User: The target is a nucleotide pyrophosphohydrolase, or possibly one domain of it, from an unclassified Candidatus Epulonipiscium: MNEDIIEVRNDLINYLPKLEKGLTSILNKFKNEKESKAFSELTDALEGFTWILNVTQIIEPDLIDIFEFNEILETLLDAIENKDIETISDVIEFELIDLVIQWQEELETEE

The starting binder is a nanobody: QVQLVESGGGSVQAGGSLRLSCVASGDTLYIVRIGWFRQAPGKEREGVAALSLLIGITYYADSVKGRFTVSLDNAKNTVYLQMNSLKPEDTALYYCAAKDLLPDDDSPLGGYAYWGQGTQVTVSA

This is the structural model for those sequences.
């Protein structure tokens, strides 16, 4: 494995727990009526997911089911546009956090 | 490490235009956003505009919407801030900053880790 690919793979492994923690923080902010901060952090999380998509296509092309993930993103983006906090929270809690945990587990087993 | 260098500042009369440049160098793999900030004397630094490099979305402060435009030239690793219809209220030291996805601290979603030294914009009445 190329040394640059190994370094990016390790950075991905180190990032995923941070993204999981960030998603949990977003949920807590929606529950505590800190909606403006929650929406700002959600934008930050979207940049993280896009970075993950870009790097995994190079270093772990089979990790992410692109079609399933794009459906989740479309639901999320529609909910953001409508400020549908209940749907946003459900997608984060029951779709996105589970995916991030799954990606962490899969990356660990390929060593 | 990422280095940012601003240029293009100067003095203009109200109604004029300036284009600021922010040149990024170094290891930019983890840079996900470039933001423009400004600070007038005696005031807190404020966000002016930003460009999400991966998503392509731009953000503007209400005070500059319709007058300022942020853009990217990938070939030159340069982000521009085009400032049109300048007002005396736009007088400030302008900074570019880069949001790092993986900062050294425990920030879970990233933060602006790299800052330029700034370029002065002065708009006279």
């Amino acid at each position: 494995m190329n040394e640059d690919i190994i370094e990016v793979r390790n950075d991905l492994i180190n990032y995923l727990p941070k993204l999981e923690k960030g998603l949990t923080s977003i949920l807590n902010k929606f529950k505590n009526e800190k909606e403006s901060k929650a929406f700002s952090e959600l934008t930050d999380a979207l940049e993280g997911f896009t970075w993950i998509l870009n790097v995994t296509q190079i270093i772990e092309p089979d990790l992410i089911d692109i079609f399933e993930f794009n459906e989740i993103l479309e639901t999320l983006l529609d909910a953001i546009e409508n400020k549908d906090i209940e749907t946003i929270s459900d997608v984060i809690e029951f779709e996105l956090i589970d995916l991030v945990i799954q990606w962490q587990e899969e990356l660990e087993t390929e060593e | 490490q990422v280095q940012l260098v601003e240029s293009g500042g100067g003095s203009v009369q109200a109604g004029g235009s300036l284009r600021l440049s922010c040149v990024a160098s170094g290891d930019t793999l983890y840079i996900v956003r470039i933001g423009w900030f400004r600070q007038a004397p005696g005031k807190e630094r404020e966000g002016v505009a930003a460009l999400s490099l991966l998503i392509g979305i731009t953000y503007y402060a209400d005070s500059v919407k319709g007058r300022f435009t942020v853009s990217l030239d990938n070939a030159k690793n340069t982000v521009y801030l085009q400032m049109n219809s300048l007002k005396p209220e736009d007088t400030a030291l302008y900074y570019c900053a880069a949001k790092d996805l993986l900062p050294d601290d425990d920030s879970p979603l990233g933060g602006y880790a790299y800052w330029g030294q700034g370029t002065q914009v002065t708009v006279s009445a």

Where do they meet?

Reply: On a helical face of the target, where aromatic Tyr15 and Trp51 lie among acidic Asp11, Asp44 and Glu47. The nanobody reaches it with all three CDR loops, and its Arg33 and Lys99 each form salt bridges with the latter two acids. Numbering is sequential along each chain, with no antibody scheme. However plausible they look, all structures and binding effects here are computed, not measured.

User: Binder Ser107, in CDR3, only grazes target Lys18. Will the target be bound less tightly after Ser107→Arg?

Reply: No, about equally tightly in the prediction. The arginine finds no lasting partner, so its charge apparently goes unused. The starting design stays.

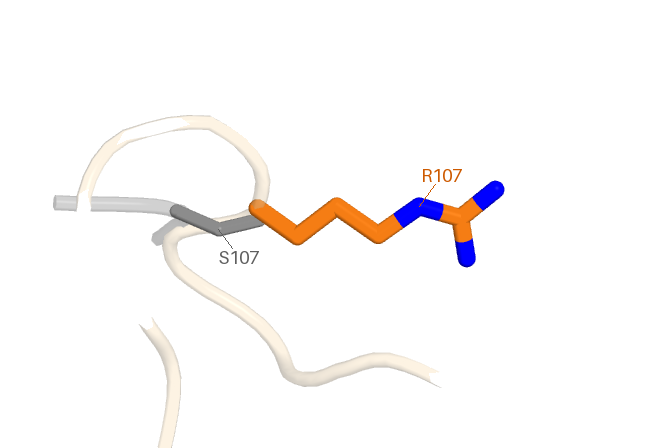
Ser107→Arg, with no target residue near enough to draw; close-ups show old side chains gray, new ones orange and target residues blue. Only one of the repeated predictions is pictured each time, with dashes for its possible hydrogen bonds; some don't hold up in repeat predictions, and the text doesn't count them.

User: Leu109 rests against target Gly22, Glu41 and Asp44. Would switching to Leu109→Ser improve our binder?

Reply: No, it's predicted to be a lateral change, and we keep leucine. Serine gives up those contacts, which suggests they contribute little in this design.

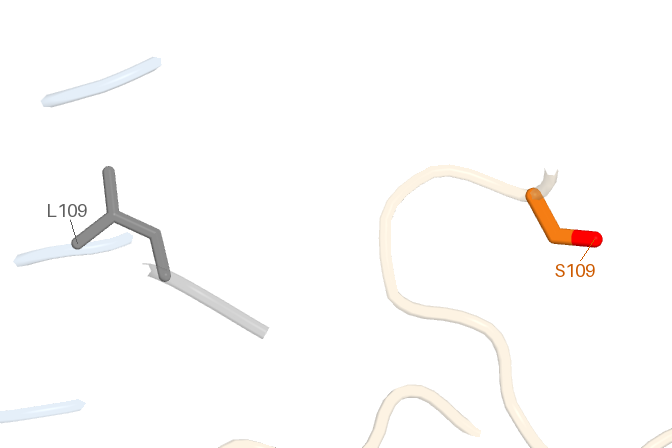
Leu109→Ser, with the old binder overlaid on the new pose and no target residue close enough to show.

User: Neighboring Pro108 brushes target Tyr15, Lys18, Leu19 and Gly22. Following Pro108→Ser + Leu109→Gly, how does the binder compare with the starting design?

Reply: It is modelled to bind comparably, so neither mutation stays. Neither new residue holds onto the target, again suggesting that this stretch bears little load at present.

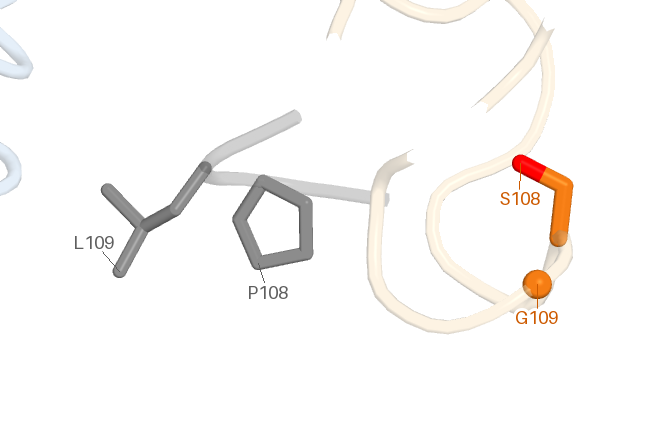
Pro108→Ser + Leu109→Gly, with the old binder superimposed on the new pose and no target residue in range.

User: Leu101, also in CDR3, lies against target Tyr15 and Trp51. Does Leu101→Ile give the target a stronger partner?

Reply: Yes, a stronger predicted partner, and it becomes the best design so far. Isoleucine keeps both rings and adds target Gly48, perhaps because its earlier branch suits the space over a glycine. Binder Pro103 also meets target Lys18, while binder Leu102 leaves target Tyr15.

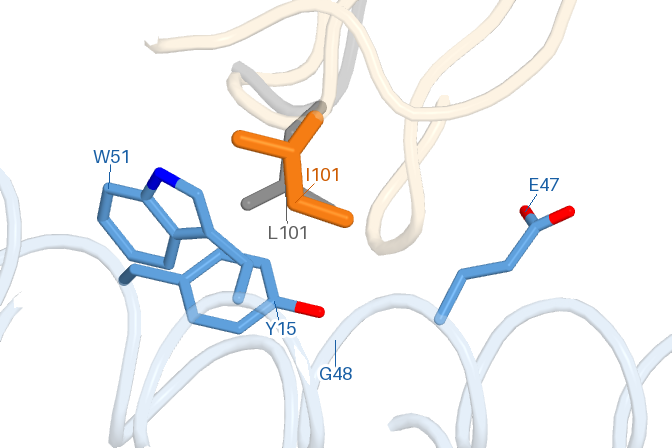
Leu101→Ile beside target Tyr15, Glu47, Gly48 and Trp51.

User: With Ile101 touching target Tyr15, Gly48 and Trp51, will binding be less tight after Ile101→Phe?

Reply: Yes, far less tight by the prediction, so isoleucine stays. The complex cannot be modelled reliably, leaving no contacts to read. A phenyl ring may simply be too bulky for that space.

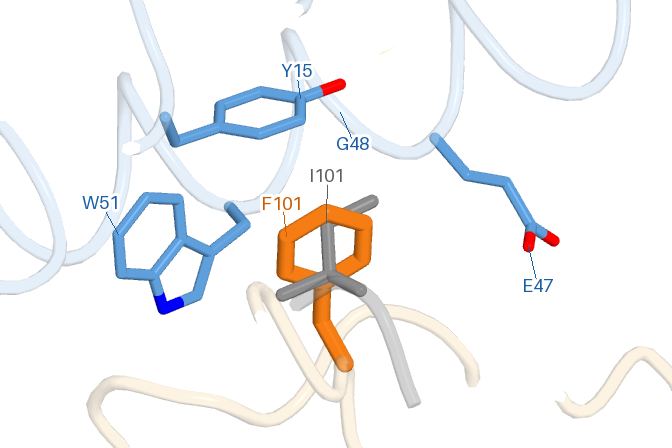
Ile101→Phe near target Tyr15, Glu47, Gly48 and Trp51.

User: In CDR1, Tyr30 hydrogen-bonds to target Asp11 and leans on it and Trp51. In CDR2, Tyr59 touches target Thr43. Would Tyr30→Glu + Tyr59→Phe improve on the best design so far?

Reply: No, it's a predicted setback, and both are dropped. Phe59 still meets target Thr43, but Glu30 loses the hydrogen bond and Trp51 and puts a negative charge beside Asp11. That makes Glu30 the likelier cause, though the pair doesn't isolate it.

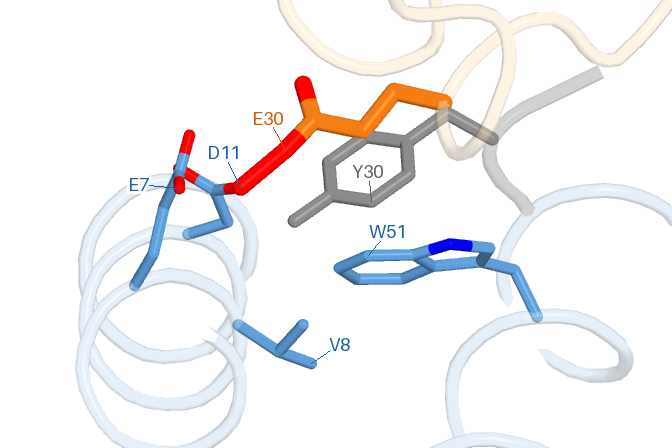
Tyr30→Glu with target Glu7, Val8, Asp11 and Trp51.

User: Ile55 in CDR2 now sits on target Thr50, and Pro108 skims target Tyr15 and Lys18. How does Ile55→Asp + Pro108→Phe compare?

Reply: It is predicted to bind far worse and is discarded. Phe108 reaches target Leu19, Gly22, Ile26 and Ala45, but Asp55 detaches, and binder Ser52 loses its hydrogen bond to target Glu47. An acid may be unwelcome near this acidic patch, or the ring may shift the pose; either could be responsible.

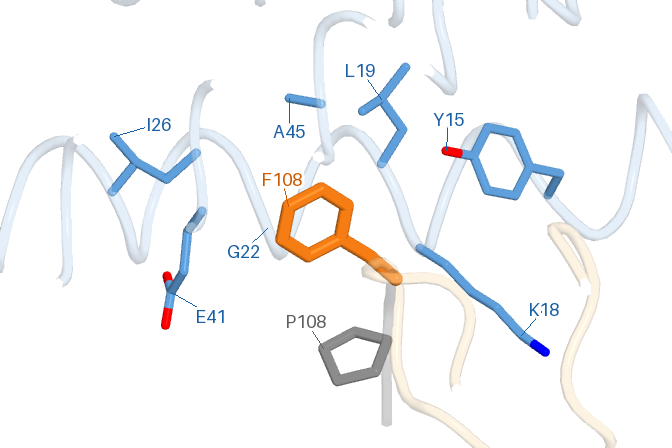
Pro108→Phe among target Tyr15, Leu19, Gly22, Ile26 and Ala45.

User: Pro103 contacts target Lys18, while Ser107 has no stable partner. Does Pro103→Ser + Ser107→Arg make a stronger binder?

Reply: Yes, a stronger one in the prediction, and we carry both forward. Ser103 lets go of the target, but Arg107 forms a salt bridge with target Asp44 and a hydrogen bond with Ser40. Binder Val32, Ile55 and Leu102 also gain contacts. Arginine alone made no difference earlier, so removing proline may free the loop to place it, though Ile101 is also new since then.

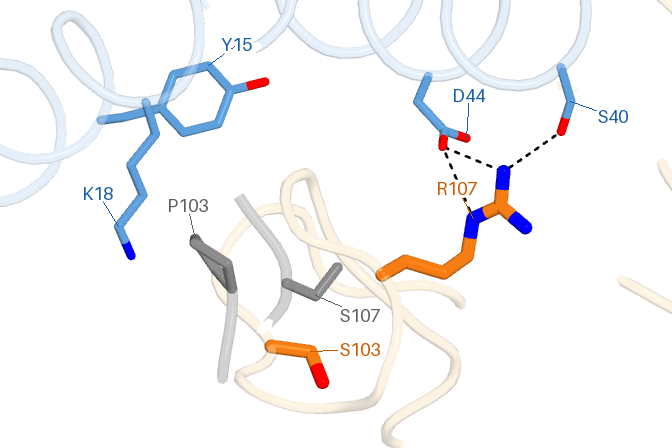
Pro103→Ser + Ser107→Arg with target Tyr15, Lys18, Ser40 and Asp44.

User: Arg33 in CDR1 pairs with target Asp44 and Glu47. Will the target be held less tightly after Arg33→Thr?

Reply: Yes, the predicted hold is much weaker, so arginine remains. Threonine manages a hydrogen bond to Glu47, but a short neutral side chain apparently cannot replace a long positive one bridging two acids.

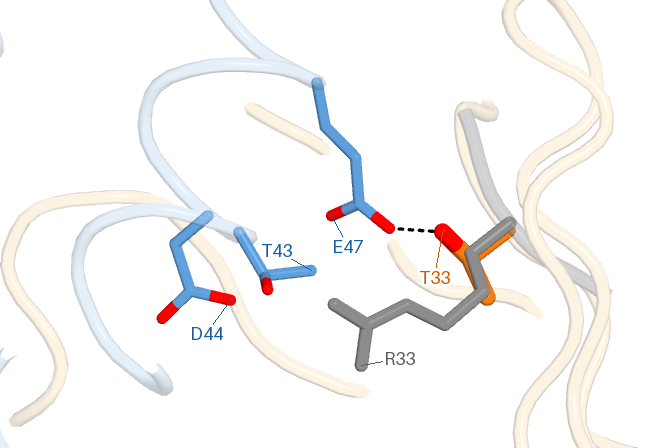
Arg33→Thr facing target Thr43, Asp44 and Glu47.

User: Leu54 in CDR2 rests on target Thr50. Would swapping in Leu54→Asn be an improvement?

Reply: Yes, a predicted improvement, making this the best design so far. Asparagine touches the same threonine, so the contacts don't explain the gain. A polar side chain may be more comfortable against a polar neighbor.

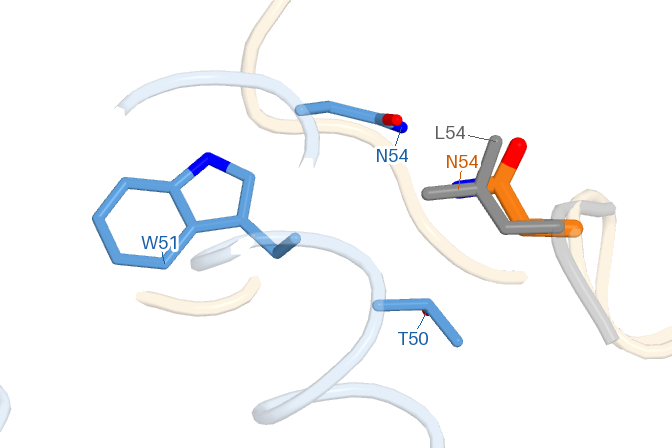
Leu54→Asn beside target Thr50, Trp51 and Asn54.

User: Tyr30 still hydrogen-bonds to target Asp11 and lies against Trp51. Following Tyr30→Leu, how does binding compare?

Reply: It is computed to be far worse, so we keep tyrosine. Leucine touches both residues but cannot make the hydrogen bond, and binder Leu29, Ile55 and Ile101 each lose a contact. Hydrophobic bulk alone seems insufficient here.

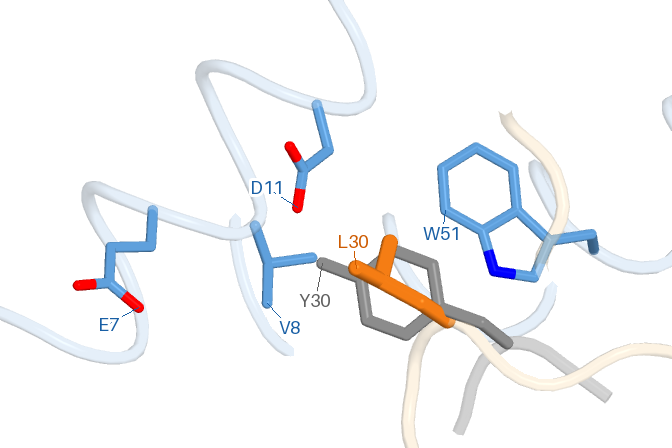
Tyr30→Leu near target Glu7, Val8, Asp11 and Trp51.

User: Leu29 nestles against target Val8 and Val55, and its backbone hydrogen-bonds to Trp51. Does Leu29→Tyr give the target a stronger partner?

Reply: No, a weaker one in the model, and leucine stays. Tyrosine keeps both valines and adds target Ile58, but the backbone hydrogen bond disappears. The larger ring probably nudges the loop out of position.

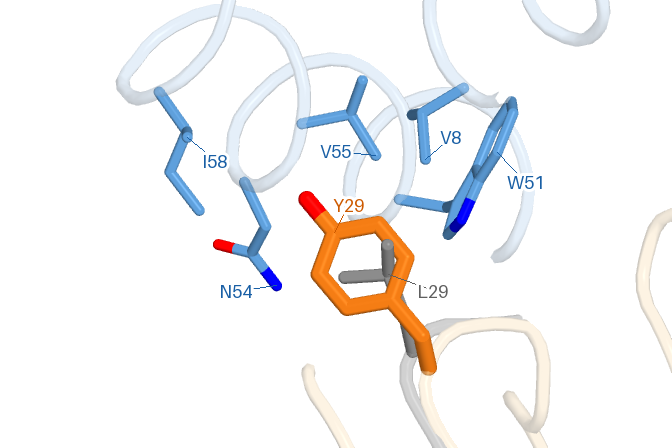
Leu29→Tyr with target Val8, Trp51, Val55 and Ile58.

User: Given Tyr30's contacts with target Asp11 and Trp51, will binding be less tight after Tyr30→Val?

Reply: Yes, it is expected to be far less tight, and the variant is dropped. Valine touches only Asp11, without a hydrogen bond. Binder Asp27 also ends up near target Asp4 and Glu7, suggesting that the loop shifts into charge repulsion.

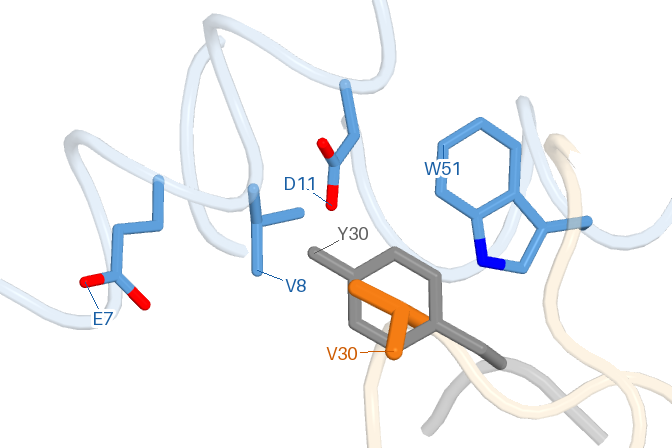
Tyr30→Val alongside target Glu7, Val8, Asp11 and Trp51.

User: Ile101 still meets target Tyr15, Gly48 and Trp51. Would reverting with Ile101→Leu improve the best design so far?

Reply: No, the prediction is a lateral change, so isoleucine stays. Leucine keeps the rings and loses Gly48, while binder Leu29 and Asn54 each shed a contact. Isoleucine's earlier advantage therefore seems to depend on the rest of the binder.

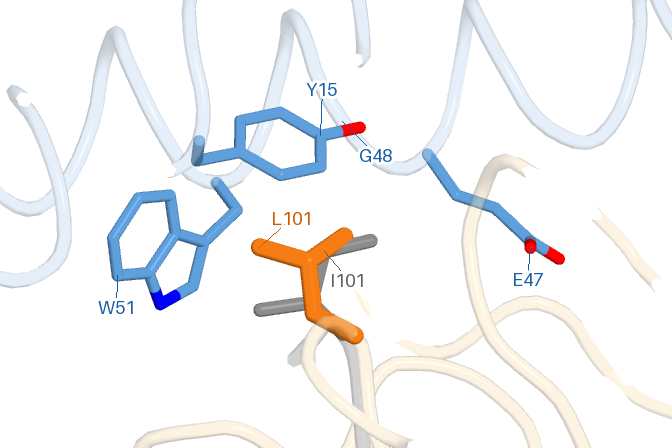
Ile101→Leu beside target Tyr15, Glu47, Gly48 and Trp51.

User: Val32 touches target Glu47 and Trp51, and Arg107 bonds with target Ser40 and Asp44. How does Val32→Ala + Arg107→Tyr compare?

Reply: Its predicted binding is much worse, so neither is kept. Alanine no longer reaches Trp51, and tyrosine makes no lasting contact, forfeiting the salt bridge and hydrogen bond. Both losses could matter, and their shares can't be separated.

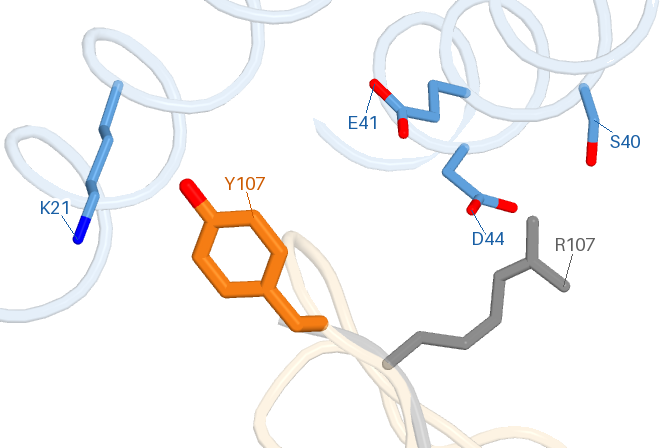
Arg107→Tyr near target Lys21, Ser40, Glu41 and Asp44.

User: Leu102 lies on target Asp11 and Tyr15, while Tyr30 engages target Asp11 and Trp51. Is Tyr30→Met + Leu102→Tyr a stronger partner?

Reply: No, it is predicted to be far weaker and is set aside. No trustworthy arrangement of the complex emerges. Losing Tyr30 could suffice, judging by the other replacements there, so this says little about Tyr102 itself.

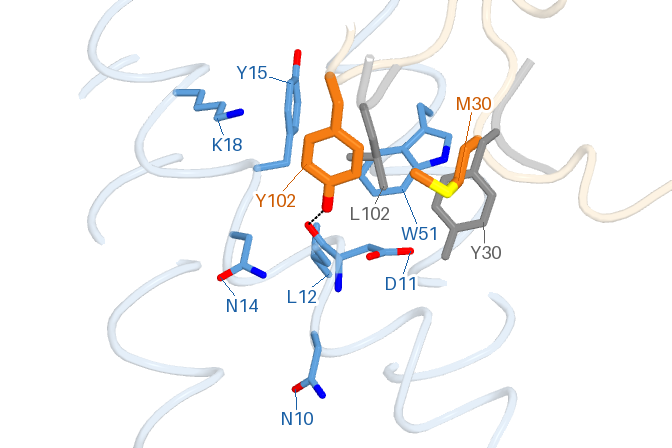
Tyr30→Met + Leu102→Tyr with target Asp11, Asn14, Tyr15 and Trp51.

User: Leu109 now fits against target Tyr15, Lys18, Leu19, Asp44 and Ala45. Will the target be bound less tightly after Leu109→Val?

Reply: Yes, less tightly in the prediction, so leucine is retained. Valine makes none of those contacts, probably because it is too short. Shrinking this residue cost nothing in the starting design, but the leucine has since settled into a different spot, where it appears to matter.

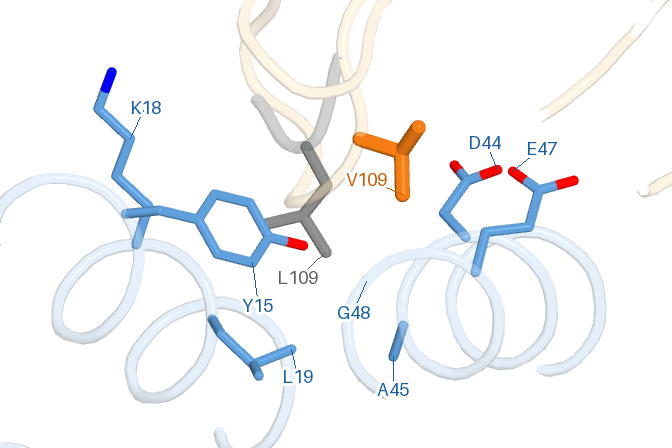
Leu109→Val with target Tyr15, Lys18, Leu19, Asp44 and Ala45.

User: Gly110 has no persistent contact with the target. Would adopting Gly110→Pro be an improvement?

Reply: No, a predicted setback, and glycine stays. Proline makes no contact either, but binder Arg107 loses its hydrogen bond to target Ser40, and binder Leu109 leaves target Tyr15 and Lys18. A rigid backbone here probably misplaces those neighbors.

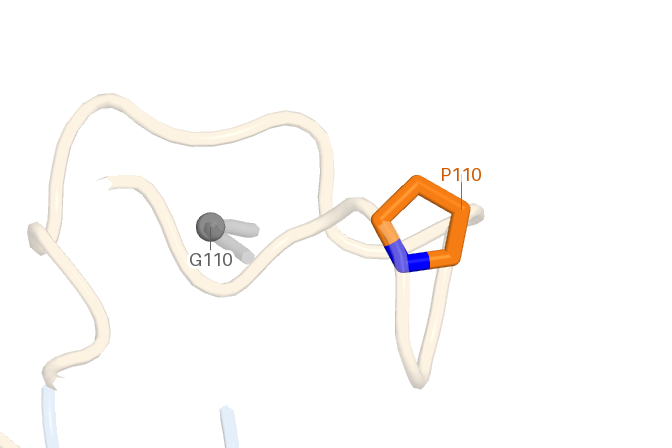
Gly110→Pro, with the old binder overlaid on the new pose and no target residue near enough to draw.

User: Which design is best overall?

Reply: The one carrying Leu54→Asn + Leu101→Ile + Pro103→Ser + Ser107→Arg. It is predicted to bind far better than the start, with a confidently modelled interface: QVQLVESGGGSVQAGGSLRLSCVASGDTLYIVRIGWFRQAPGKEREGVAALSLNIGITYYADSVKGRFTVSLDNAKNTVYLQMNSLKPEDTALYYCAAKDILSDDDRPLGGYAYWGQGTQVTVSA

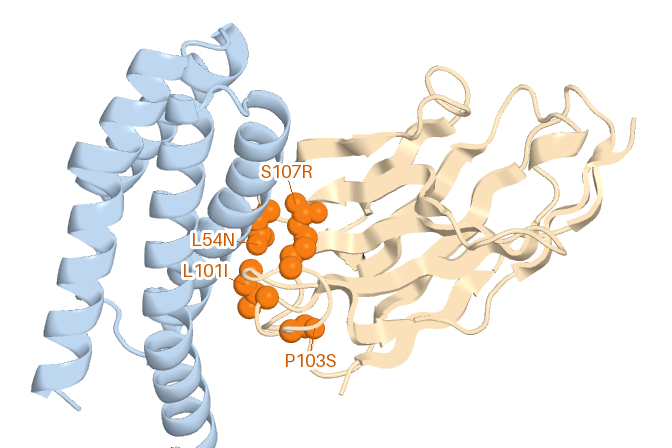
The whole final complex, with the target pale blue, the binder pale orange and side chains that differ from the start as orange spheres.

User: What does this target want from a binder?

Reply: The predictions favor positive charge facing target Asp44 and Glu47. Binder Arg33 has the clearest support, joined by Arg107 when the loop can place it. Binder Lys99 bridges the same acids, Ser52 hydrogen-bonds to target Glu47 and Asp104 pairs with target Lys18, though those three are never varied.

Around target Asp11 and Trp51, they favor binder Tyr30, which offers both a ring and a hydrogen bond; every variant replacing it fares worse. Nearby they prefer medium aliphatic side chains on the binder: leucine at 29, isoleucine or leucine at 101, and leucine at 109 once it reaches target Tyr15 and Leu19. Asparagine is favored at binder position 54, for unclear reasons.

They disfavor aromatic rings at binder positions 29 and 101, proline at 110, and losing Arg33 or Tyr30. Acids at 30 and 55 also look unwise on this acidic face, although each appears only alongside another mutation.